# Mutating a Nanobody Against the Toxin HigB-2

Target, toxin HigB-2 from Enterobacterales: MEYLEFIETSVFTRECKKLLTDDEYKEFQSYLLTDPEAGAVIVGTGGCRKIRWAKQDTGKSSGVRAIYYYYSTAGKLYLLLLYSKSEKDSLTNAEKAQLKAVVAGFKE

Starting nanobody, numbered sequentially along the chain: QVQLVESGGGLVQAGGSLRLSCAASGSISSDDIMGWYRQAPGKQRELVAAIGSSGIAYYADSVKGRFTLSRDNAKNTVYLQMNSLKPEDTAVYYCNVRSDDDYWGQGTQVTVSS

Modelled complex:
């Protein structure tokens, strides 16, 4: 039985309440527990990953994007950012550098 | 751009089996997640199963043990083997690819008669 601790930033928690229902978030976490390496590694972030997740609702929803870091040796998954594609398409170089600095702190 | 071609839906008696396939064409990353959602009349679309390039599949609780999702990475095709079908499985089944955008198929009808 594998254990994986999910750790949210305050930014992630706020956006999650706006963008996902409780059931959608539980489903997303269950998927990441099943395959924590599903997201693509983002160059320049020290190993952060981006995963695209579809919402349960029908219609025109484009889904959400989550930025996370999976620290496999510690059994931890850090949920860092959540946003819709309509608000943001990609991370800036400054944002990537900020993520890299945050991730460096996790390894200490 | 990604195009999705779904096949395999139909009418089947309860307890029977169907196999759905979904072939994706266009620009697909090896990290793209493919899967199936379904929508019954008057209900919200729900996730049935999803699989990444690693081959590890996720299943909704309602279908675990009855449905098997597999992926052929060389063909960018996913297959949903649906066994022990129940009338509650009656729905339009939609293939989904999570790429730069979310892509959806047109849907294939699965009808399970009692």
């Amino acid at each position: 039985m594998e254990y994986l601790e999910f750790i949210e930033t305050s930014v992630f928690t706020r956006e999650c309440k706006k963008l996902l229902t409780d059931d959608e978030y539980k489903e997303f976490q269950s998927y990441l527990l099943t395959d924590p390496e599903a997201g693509a590694v983002i160059v320049g972030t020290g190993g952060c990953r981006k995963i695209r997740w579809a919402k349960q609702d029908t219609g025109k929803s484009s889904g959400v994007r989550a930025i996370y870091y999976y620290y496999s040796t510690a059994g931890k998954l850090y949920l860092l950012l959540l946003y819709s594609k309509s608000e943001k398409d990609s991370l800036t170089n400054a944002e990537k550098a900020q993520l890299k600095a945050v991730v460096a702190g996790f390894k200490e | 751009q990604v195009q999705l071609v779904e096949s395999g839906g139909g009418l089947v008696q309860a307890g029977g089996s169907l196999r759905l396939s979904c072939a994706a064409s266009g620009s697909i990353s090896s990290d793209d997640i493919m899967g199936w959602y379904r929508q019954a009349p008057g209900k919200q679309r729900e996730l049935v199963a999803a699989i990444g390039s690693s081959g590890i599949a996720y299943y909704a609780d309602s279908v675990k043990g009855r449905f098997t999702l597999s992926r052929d990475n060389a063909k960018n095709t996913v297959y949903l083997q649906m066994n022990s079908l129940k009338p509650e499985d009656t729905a339009v089944y939609y293939c989904n690819v999570r790429s730069d955008d979310d892509y959806w198929g047109q849907g294939t009808q699965v009808t399970v008669s009692s």

The structures and binding effects described here are all computed, not measured, and only experiments could confirm them.

## 1. Valine in place of Asp102

The mutant with valine in place of Asp102 is predicted to bind more strongly than the starting nanobody. Asp102 sits in CDR3, where it makes only light contact with the target's Ala54, Ser62 and Gly63. Valine packs against Ala54 instead. A likely reason is that a small nonpolar side chain suits alanine better than a charged one does. The changes elsewhere are mixed: the backbone of the binder's Leu47 gains a hydrogen bond to the target's Glu27, while Asp31 loses its packing on Ala40 and Asp100 loses its salt bridge with Arg52. Valine 102 is carried into the working design.

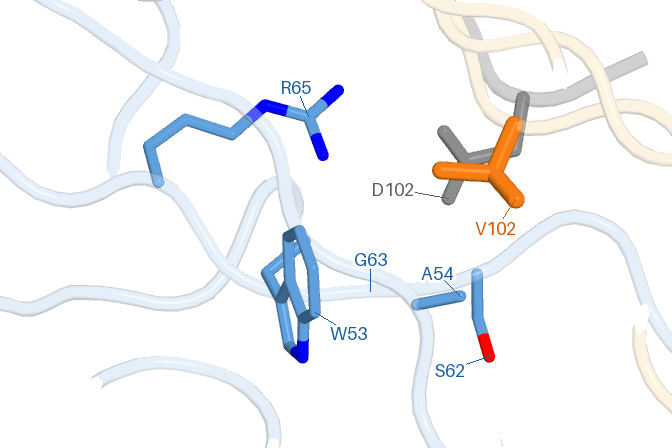
Close-up of valine in place of Asp102, with the old side chain in gray, the new one in orange and the target's Trp53, Ala54, Ser62, Gly63 and Arg65 in blue. The close-ups each come from a single predicted structure, whose polar contacts are dashed; the text goes by what most predictions agree on, which may be fewer bonds.

## 2. Leucine in place of Gly52

The predicted effect of leucine in place of Gly52 on binding is strongly negative. Gly52 belongs to CDR2 and lies close to the target's Tyr31, touching it only slightly. For the leucine mutant, the prediction gives no placement reliable enough to read contacts from, so the cause stays open. One plausible reading is size: glycine has no side chain, and leucine brings bulk into a spot that may have no room for it. The working design keeps Gly52.

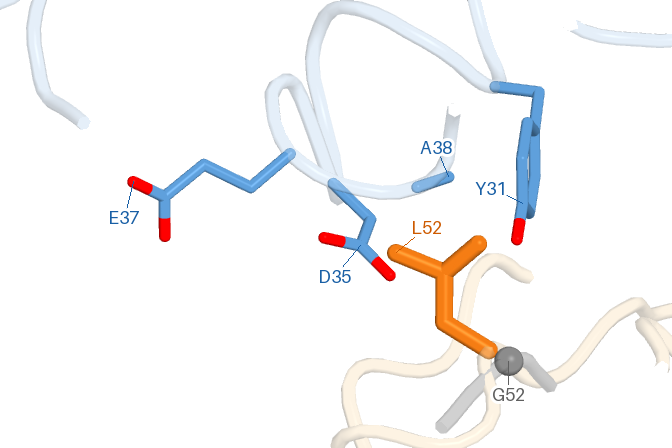
Close-up of leucine in place of Gly52, laid onto the earlier design's pose, with the target's Tyr31, Asp35, Glu37 and Ala38.

## 3. Glutamine in place of Asp101

Incorporating glutamine in place of Asp101 is predicted to reduce affinity by a wide margin. In the working design, this CDR3 aspartate forms a salt bridge with the target's Lys85. Glutamine is polar and only a little larger, but it carries no charge, so it cannot form that salt bridge. This probably accounts for at least part of the loss. The mutant's binding mode is itself uncertain, which leaves no new contacts to compare. Asp101 stays.

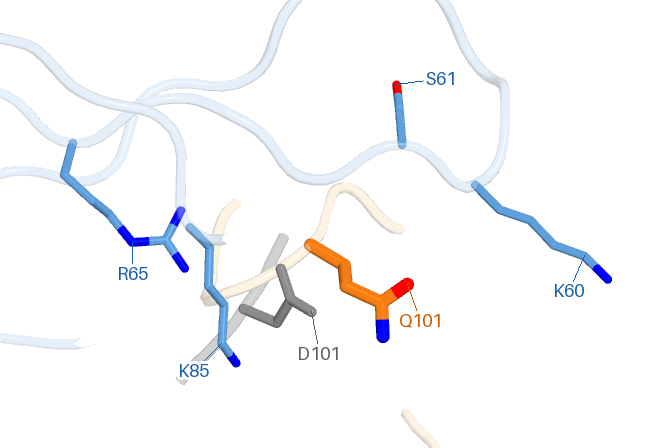
Close-up of glutamine in place of Asp101, with the target's Lys60, Ser61, Arg65 and Lys85.

## 4. Glutamine in place of Ile56 and tyrosine in place of Arg98

Glutamine in place of Ile56 together with tyrosine in place of Arg98, predicted call: better. In CDR2, Ile56 packs on the target's Thr34, and glutamine does the same. In CDR3, Arg98 packs on Arg52 and Trp53, while tyrosine reaches those two and Ala54 as well. The backbone of the binder's Asp100 also gains a hydrogen bond to Arg52. Removing a positive charge from beside the target's Arg52 may help, but the two mutations arrive together and the gain cannot be assigned to either. Both enter the working design.

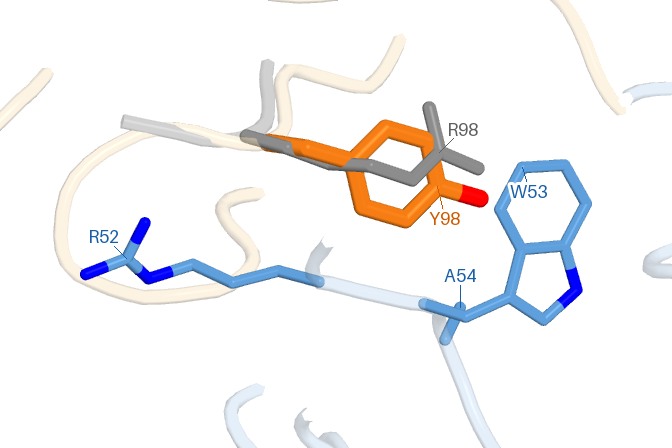
Close-up of tyrosine in place of Arg98, with the target's Arg52, Trp53 and Ala54.

## 5. Leucine in place of Tyr58 and tyrosine in place of Asp100

The mutant with leucine in place of Tyr58 and tyrosine in place of Asp100 is predicted to bind far less strongly. Tyr58, in CDR2, packs on the target's Ser30, Tyr31 and Thr34. Asp100, in CDR3, hydrogen-bonds through its backbone to Arg52 and Arg65. The prediction does not settle on a trustworthy pose for the double mutant, so what becomes of these contacts is unknown. The pair removes an aromatic ring at one site and a negative charge near two arginines at the other. Either loss could hurt, and this mutant cannot separate them. Neither mutation is kept.

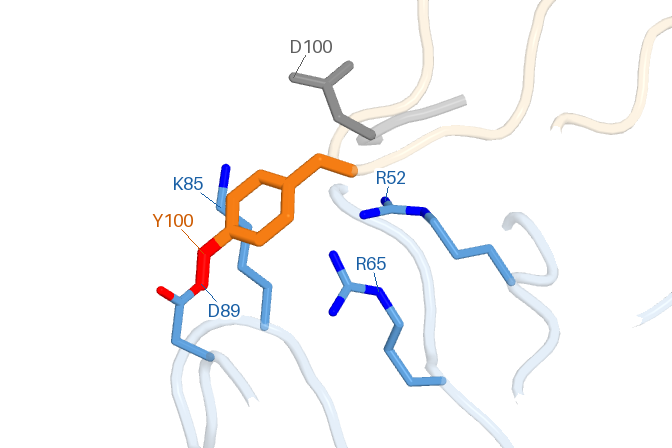
Close-up of tyrosine in place of Asp100, with the target's Arg52, Arg65, Lys85 and Asp89.

## 6. Leucine in place of Ile33 and threonine in place of Asp100

The predicted effect on binding of leucine in place of Ile33, combined with threonine in place of Asp100, is strongly negative. Ile33 sits in CDR1 and packs on the target's Tyr31 and Ile51. Asp100 again contributes backbone hydrogen bonds to Arg52 and Arg65. Leucine matches isoleucine in size and polarity, whereas threonine gives up the aspartate's charge, so the second change looks the more drastic on paper. That is only a suspicion: the mutant has no dependable modelled pose, and the mutations are not tested apart here. The working design is unchanged.

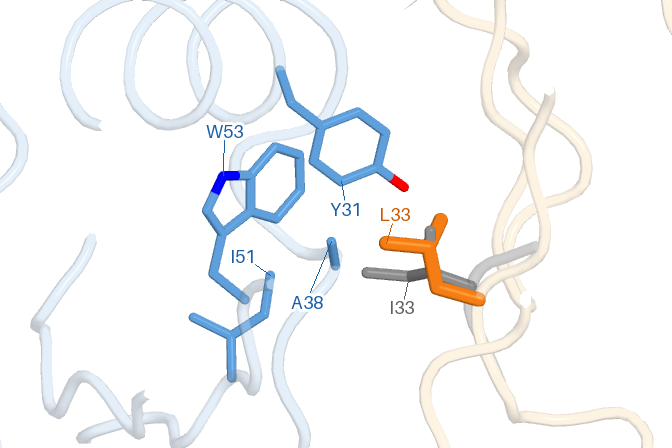
Close-up of leucine in place of Ile33, with the target's Tyr31, Ala38, Ile51 and Trp53.

## 7. Isoleucine in place of Tyr98

Incorporating isoleucine in place of Tyr98 is predicted to boost affinity. The tyrosine packs on the target's Arg52, Trp53 and Ala54, and the smaller isoleucine packs on the same three residues. Around it, the binder's Ile33 now also packs on Trp53, and Asp100 forms a salt bridge with Arg52. In exchange, the backbone hydrogen bonds from Gly52 to Tyr31 and from Asp100 to Arg52 disappear, as does the packing of the binder's Trp104 on Ala54. A nonpolar side chain plausibly suits this surface, though such an even trade of contacts does not fully explain the gain. Isoleucine 98 joins the working design.

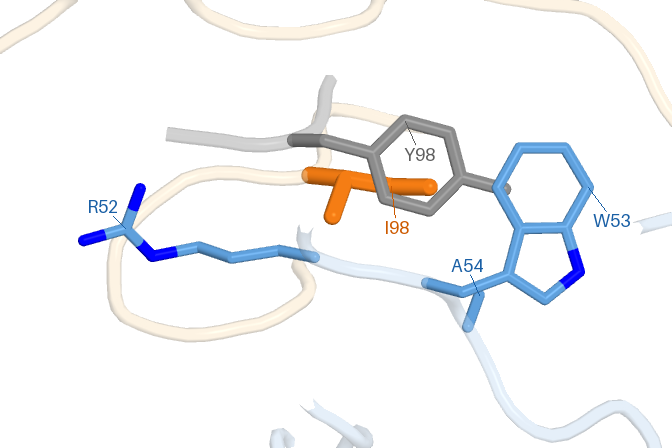
Close-up of isoleucine in place of Tyr98, with the target's Arg52, Trp53 and Ala54.

## 8. Tryptophan in place of Ile98

Tryptophan in place of Ile98, predicted call: much worse. The isoleucine packs on the target's Arg52, Trp53 and Ala54. Tryptophan is also largely nonpolar, but it is far bulkier, larger even than the tyrosine that once stood here. It may simply be too big for the space. No reliable pose emerges for this mutant, so the contacts can neither support nor refute that idea. Ile98 remains.

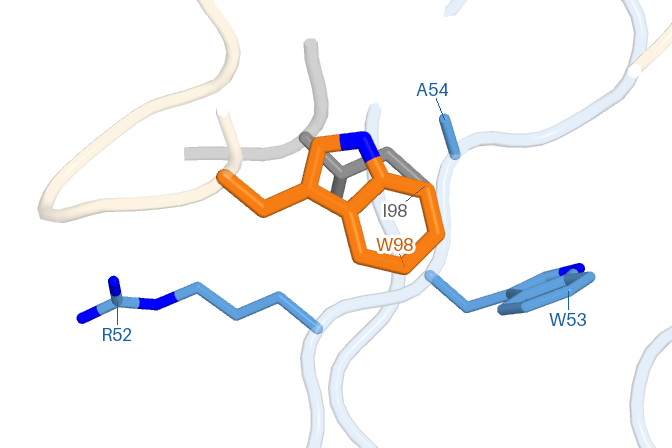
Close-up of tryptophan in place of Ile98, with the target's Arg52, Trp53 and Ala54.

## 9. Lysine in place of Gln56

The mutant with lysine in place of Gln56 is predicted to bind more strongly. The glutamine's side chain hydrogen-bonds to the backbone of the target's Thr34 and packs on that residue. Lysine gives this up and only grazes Thr34 and Asp35. Elsewhere, the backbone of the binder's Gly52 gains a hydrogen bond to Tyr31. On local contacts alone the mutation looks like a loss, so they do not explain the result. One possibility is a general attraction between the lysine's positive charge and the negative Asp35, although no salt bridge is modelled. Lysine 56 is carried forward.

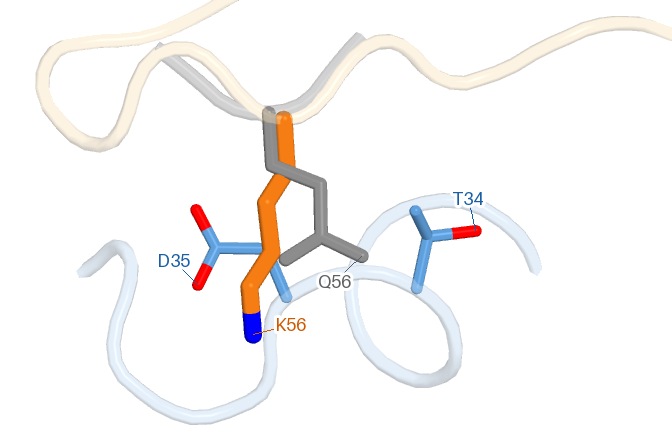
Close-up of lysine in place of Gln56, with the target's Thr34 and Asp35.

## 10. Glutamine in place of Ile98

The predicted effect of glutamine in place of Ile98 on binding is strongly negative. The new side chain hydrogen-bonds to the backbone of the target's Trp53 and Ala54, but it packs only on Trp53, where isoleucine also covers Arg52 and Ala54. Further away, the binder's Ile33 loses its packing on Trp53, and Asp100 loses its salt bridges with Arg65 and Lys85. The likely lesson is that a polar side chain is a poor substitute for a nonpolar one here, even when it finds hydrogen bonds. The working design keeps Ile98.

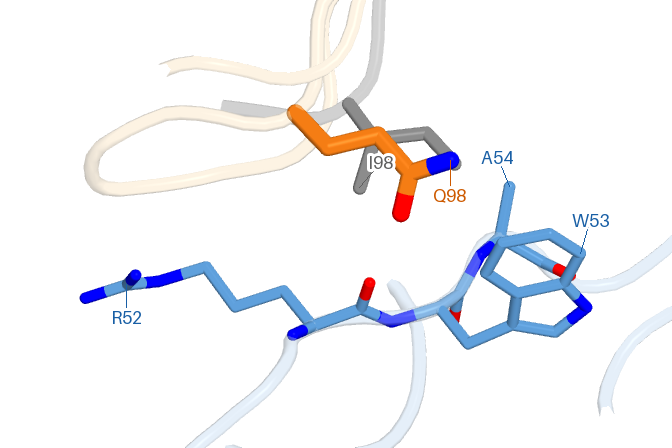
Close-up of glutamine in place of Ile98, with the target's Arg52, Trp53 and Ala54.

## 11. Methionine in place of Asp100

Incorporating methionine in place of Asp100 is predicted to reduce affinity. In the working design, Asp100 forms salt bridges with three positive target residues, Arg52, Arg65 and Lys85, and its backbone hydrogen-bonds to Arg65. Methionine retains only the backbone bond. The neighboring Ser99 also loses its backbone hydrogen bond to Arg52, while the binder's Tyr103 picks up packing on Lys60. An uncharged side chain cannot answer three positive charges, which probably explains the loss. Asp100 stays.

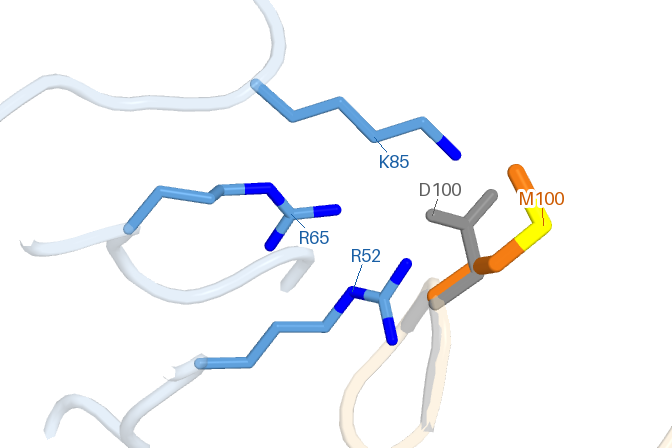
Close-up of methionine in place of Asp100, with the target's Arg52, Arg65 and Lys85.

## 12. Asparagine in place of Ile51

Asparagine in place of the binder's Ile51, predicted call: no real difference. This CDR2 residue lies at the margin of the interface and makes only slight contact with the target's Tyr31. Asparagine makes the same slight contact, and no other contact changes. Swapping a nonpolar side chain for a polar one probably matters little where the side chain does so little. With nothing gained, the working design retains isoleucine.

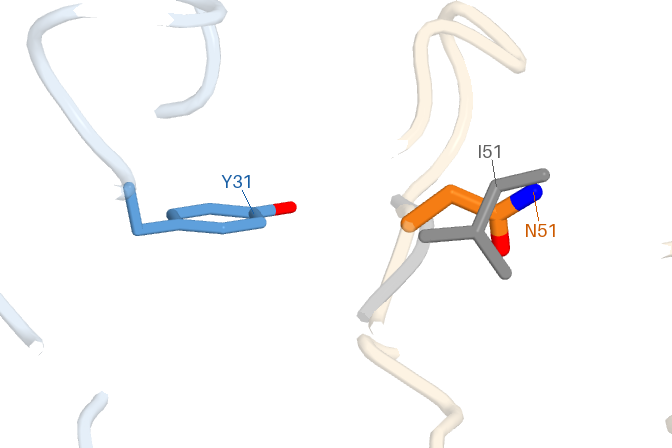
Close-up of asparagine in place of the binder's Ile51, with the target's Tyr31.

## 13. Leucine in place of Ile98

The mutant with leucine in place of Ile98 is predicted to bind far less strongly. Leucine still packs on the target's Arg52 and Trp53 but loses Ala54. The binder's Val102 gains packing on Ser62, and Trp104 on Ala54. Against that, Ile33 no longer packs on Trp53, and Asp100 loses its salt bridges with Arg65 and Lys85. Since the two side chains match in size and polarity, the difference presumably comes from their shape and from these losses nearby. Ile98 is kept.

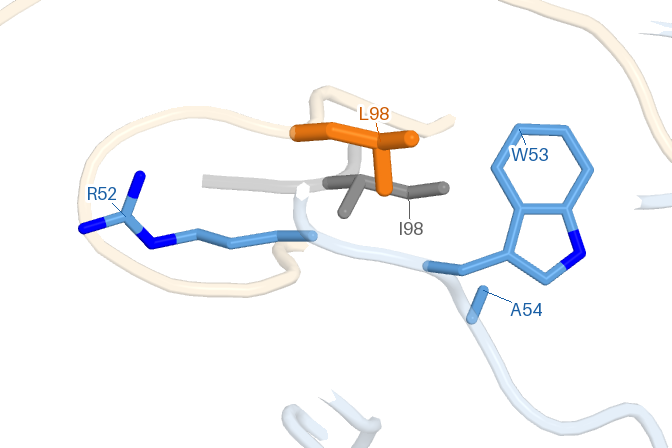
Close-up of leucine in place of Ile98, with the target's Arg52, Trp53 and Ala54.

## 14. Threonine in place of Asp100

The predicted effect of threonine in place of Asp100 on binding is negative. As with methionine, the salt bridges to the target's Arg52, Arg65 and Lys85 vanish, the backbone hydrogen bond to Arg65 survives, and Ser99 loses its backbone bond to Arg52. Threonine is polar but uncharged, so the missing negative charge is again the likely reason. The mutation now stands alone, without leucine at position 33, yet the working design has changed since that earlier pairing, so the comparison does not cleanly divide the blame. Asp100 remains.

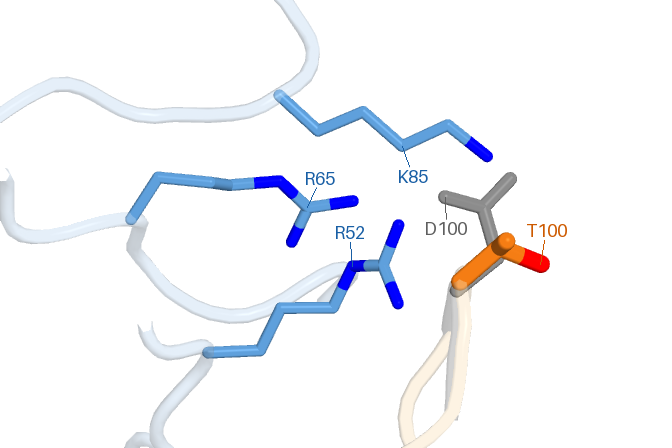
Close-up of threonine in place of Asp100, with the target's Arg52, Arg65 and Lys85.

## 15. Glycine in place of Ser54

Incorporating glycine in place of Ser54 is predicted to reduce affinity. Ser54, in CDR2, hydrogen-bonds to the target's Asp35. Glycine has no side chain to offer and is left with a slight contact there. In CDR3, the backbone hydrogen bond between the binder's Val102 and the target's Ser61 is also lost. The missing serine side chain is the simplest explanation, with the CDR3 change perhaps adding to it. The working design keeps Ser54.

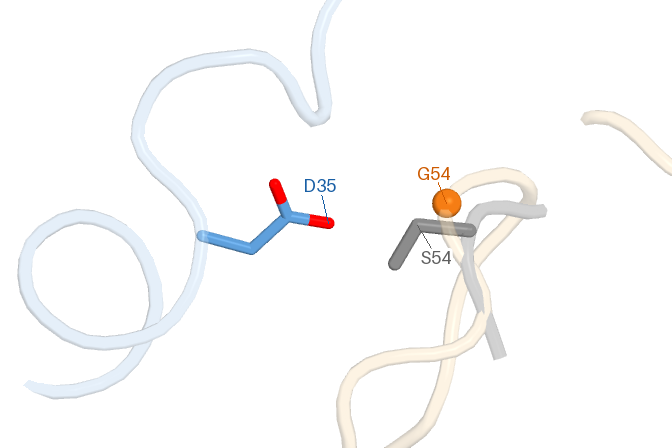
Close-up of glycine in place of Ser54, with the target's Asp35.

## 16. Phenylalanine in place of Ile33

Phenylalanine in place of Ile33, predicted call: much worse. Isoleucine packs on the target's Tyr31, Ile51 and Trp53; phenylalanine keeps the two aromatic partners but loses Ile51. The binder's Ala50 stops packing on Tyr31, Gly52 loses its backbone hydrogen bond to the same residue, and Asp100 loses its salt bridge with Arg65. Two gains do not make up for this: a hydrogen bond from the Ser53 side chain to the backbone of Ala38, and one from the Asp100 backbone to Lys85. The larger ring probably disturbs its neighbors. Ile33 stays.

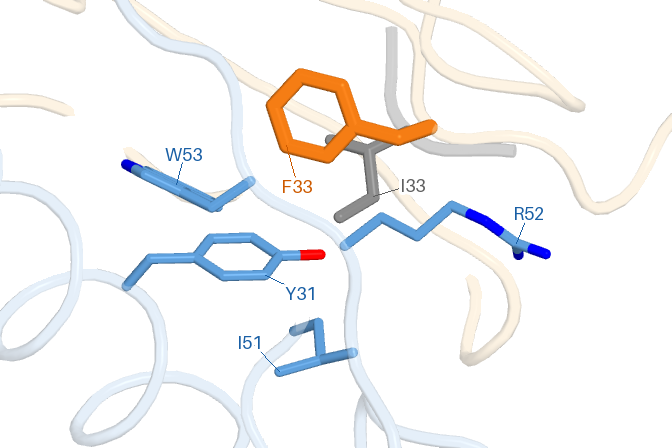
Close-up of phenylalanine in place of Ile33, with the target's Tyr31, Ile51, Arg52 and Trp53.

## The final design

The best design overall is the one that carries lysine 56, isoleucine 98 and valine 102. It is predicted to bind far better than the starting nanobody, and its modelled interface is a confident one.

Final nanobody: QVQLVESGGGLVQAGGSLRLSCAASGSISSDDIMGWYRQAPGKQRELVAAIGSSGKAYYADSVKGRFTLSRDNAKNTVYLQMNSLKPEDTAVYYCNVISDDVYWGQGTQVTVSS

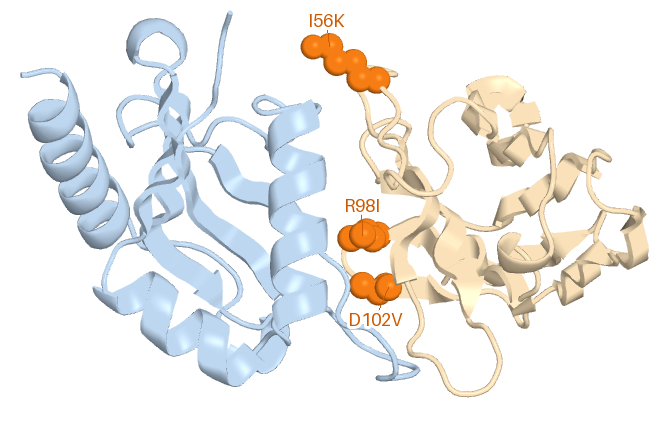
The whole final complex, with the target in pale blue, the binder in pale orange and the side chains that differ from the start as orange spheres.

## What this target wants from a binder

The predictions favor a nonpolar center flanked by negative charge. At the center, position 98 faces the target's Arg52, Trp53 and Ala54 and is exacting: isoleucine is preferred to tyrosine, while tryptophan, glutamine and even leucine are predicted to be much worse than isoleucine. Position 33 also favors isoleucine, against Tyr31, Ile51 and Trp53. Phenylalanine alone is predicted to be much worse there; leucine is tried only alongside a change at 100, so its own effect is unknown.

Beside this center, the target's Arg52, Arg65 and Lys85 call for acids. Aspartate is favored at 100, where methionine and threonine each lower the predicted affinity, and at 101, where glutamine lowers it further. Position 102 differs: next to Ala54, small nonpolar valine is preferred to aspartate.

In CDR2, the predictions favor serine at 54 to hydrogen-bond with Asp35, lysine over glutamine at 56 for reasons the contacts leave unclear, and no leucine at 52. Position 51 tolerates a polar swap. Tyr58 packs well on Ser30, Tyr31 and Thr34, but its replacement is tested only in a pair, so its importance remains a guess.

What the predictions advise against, then, is neutralizing the acids at 100 and 101, adding bulk at 33, 52 or 98, and trusting that a similar side chain, or a new hydrogen bond, will make up for a lost fit.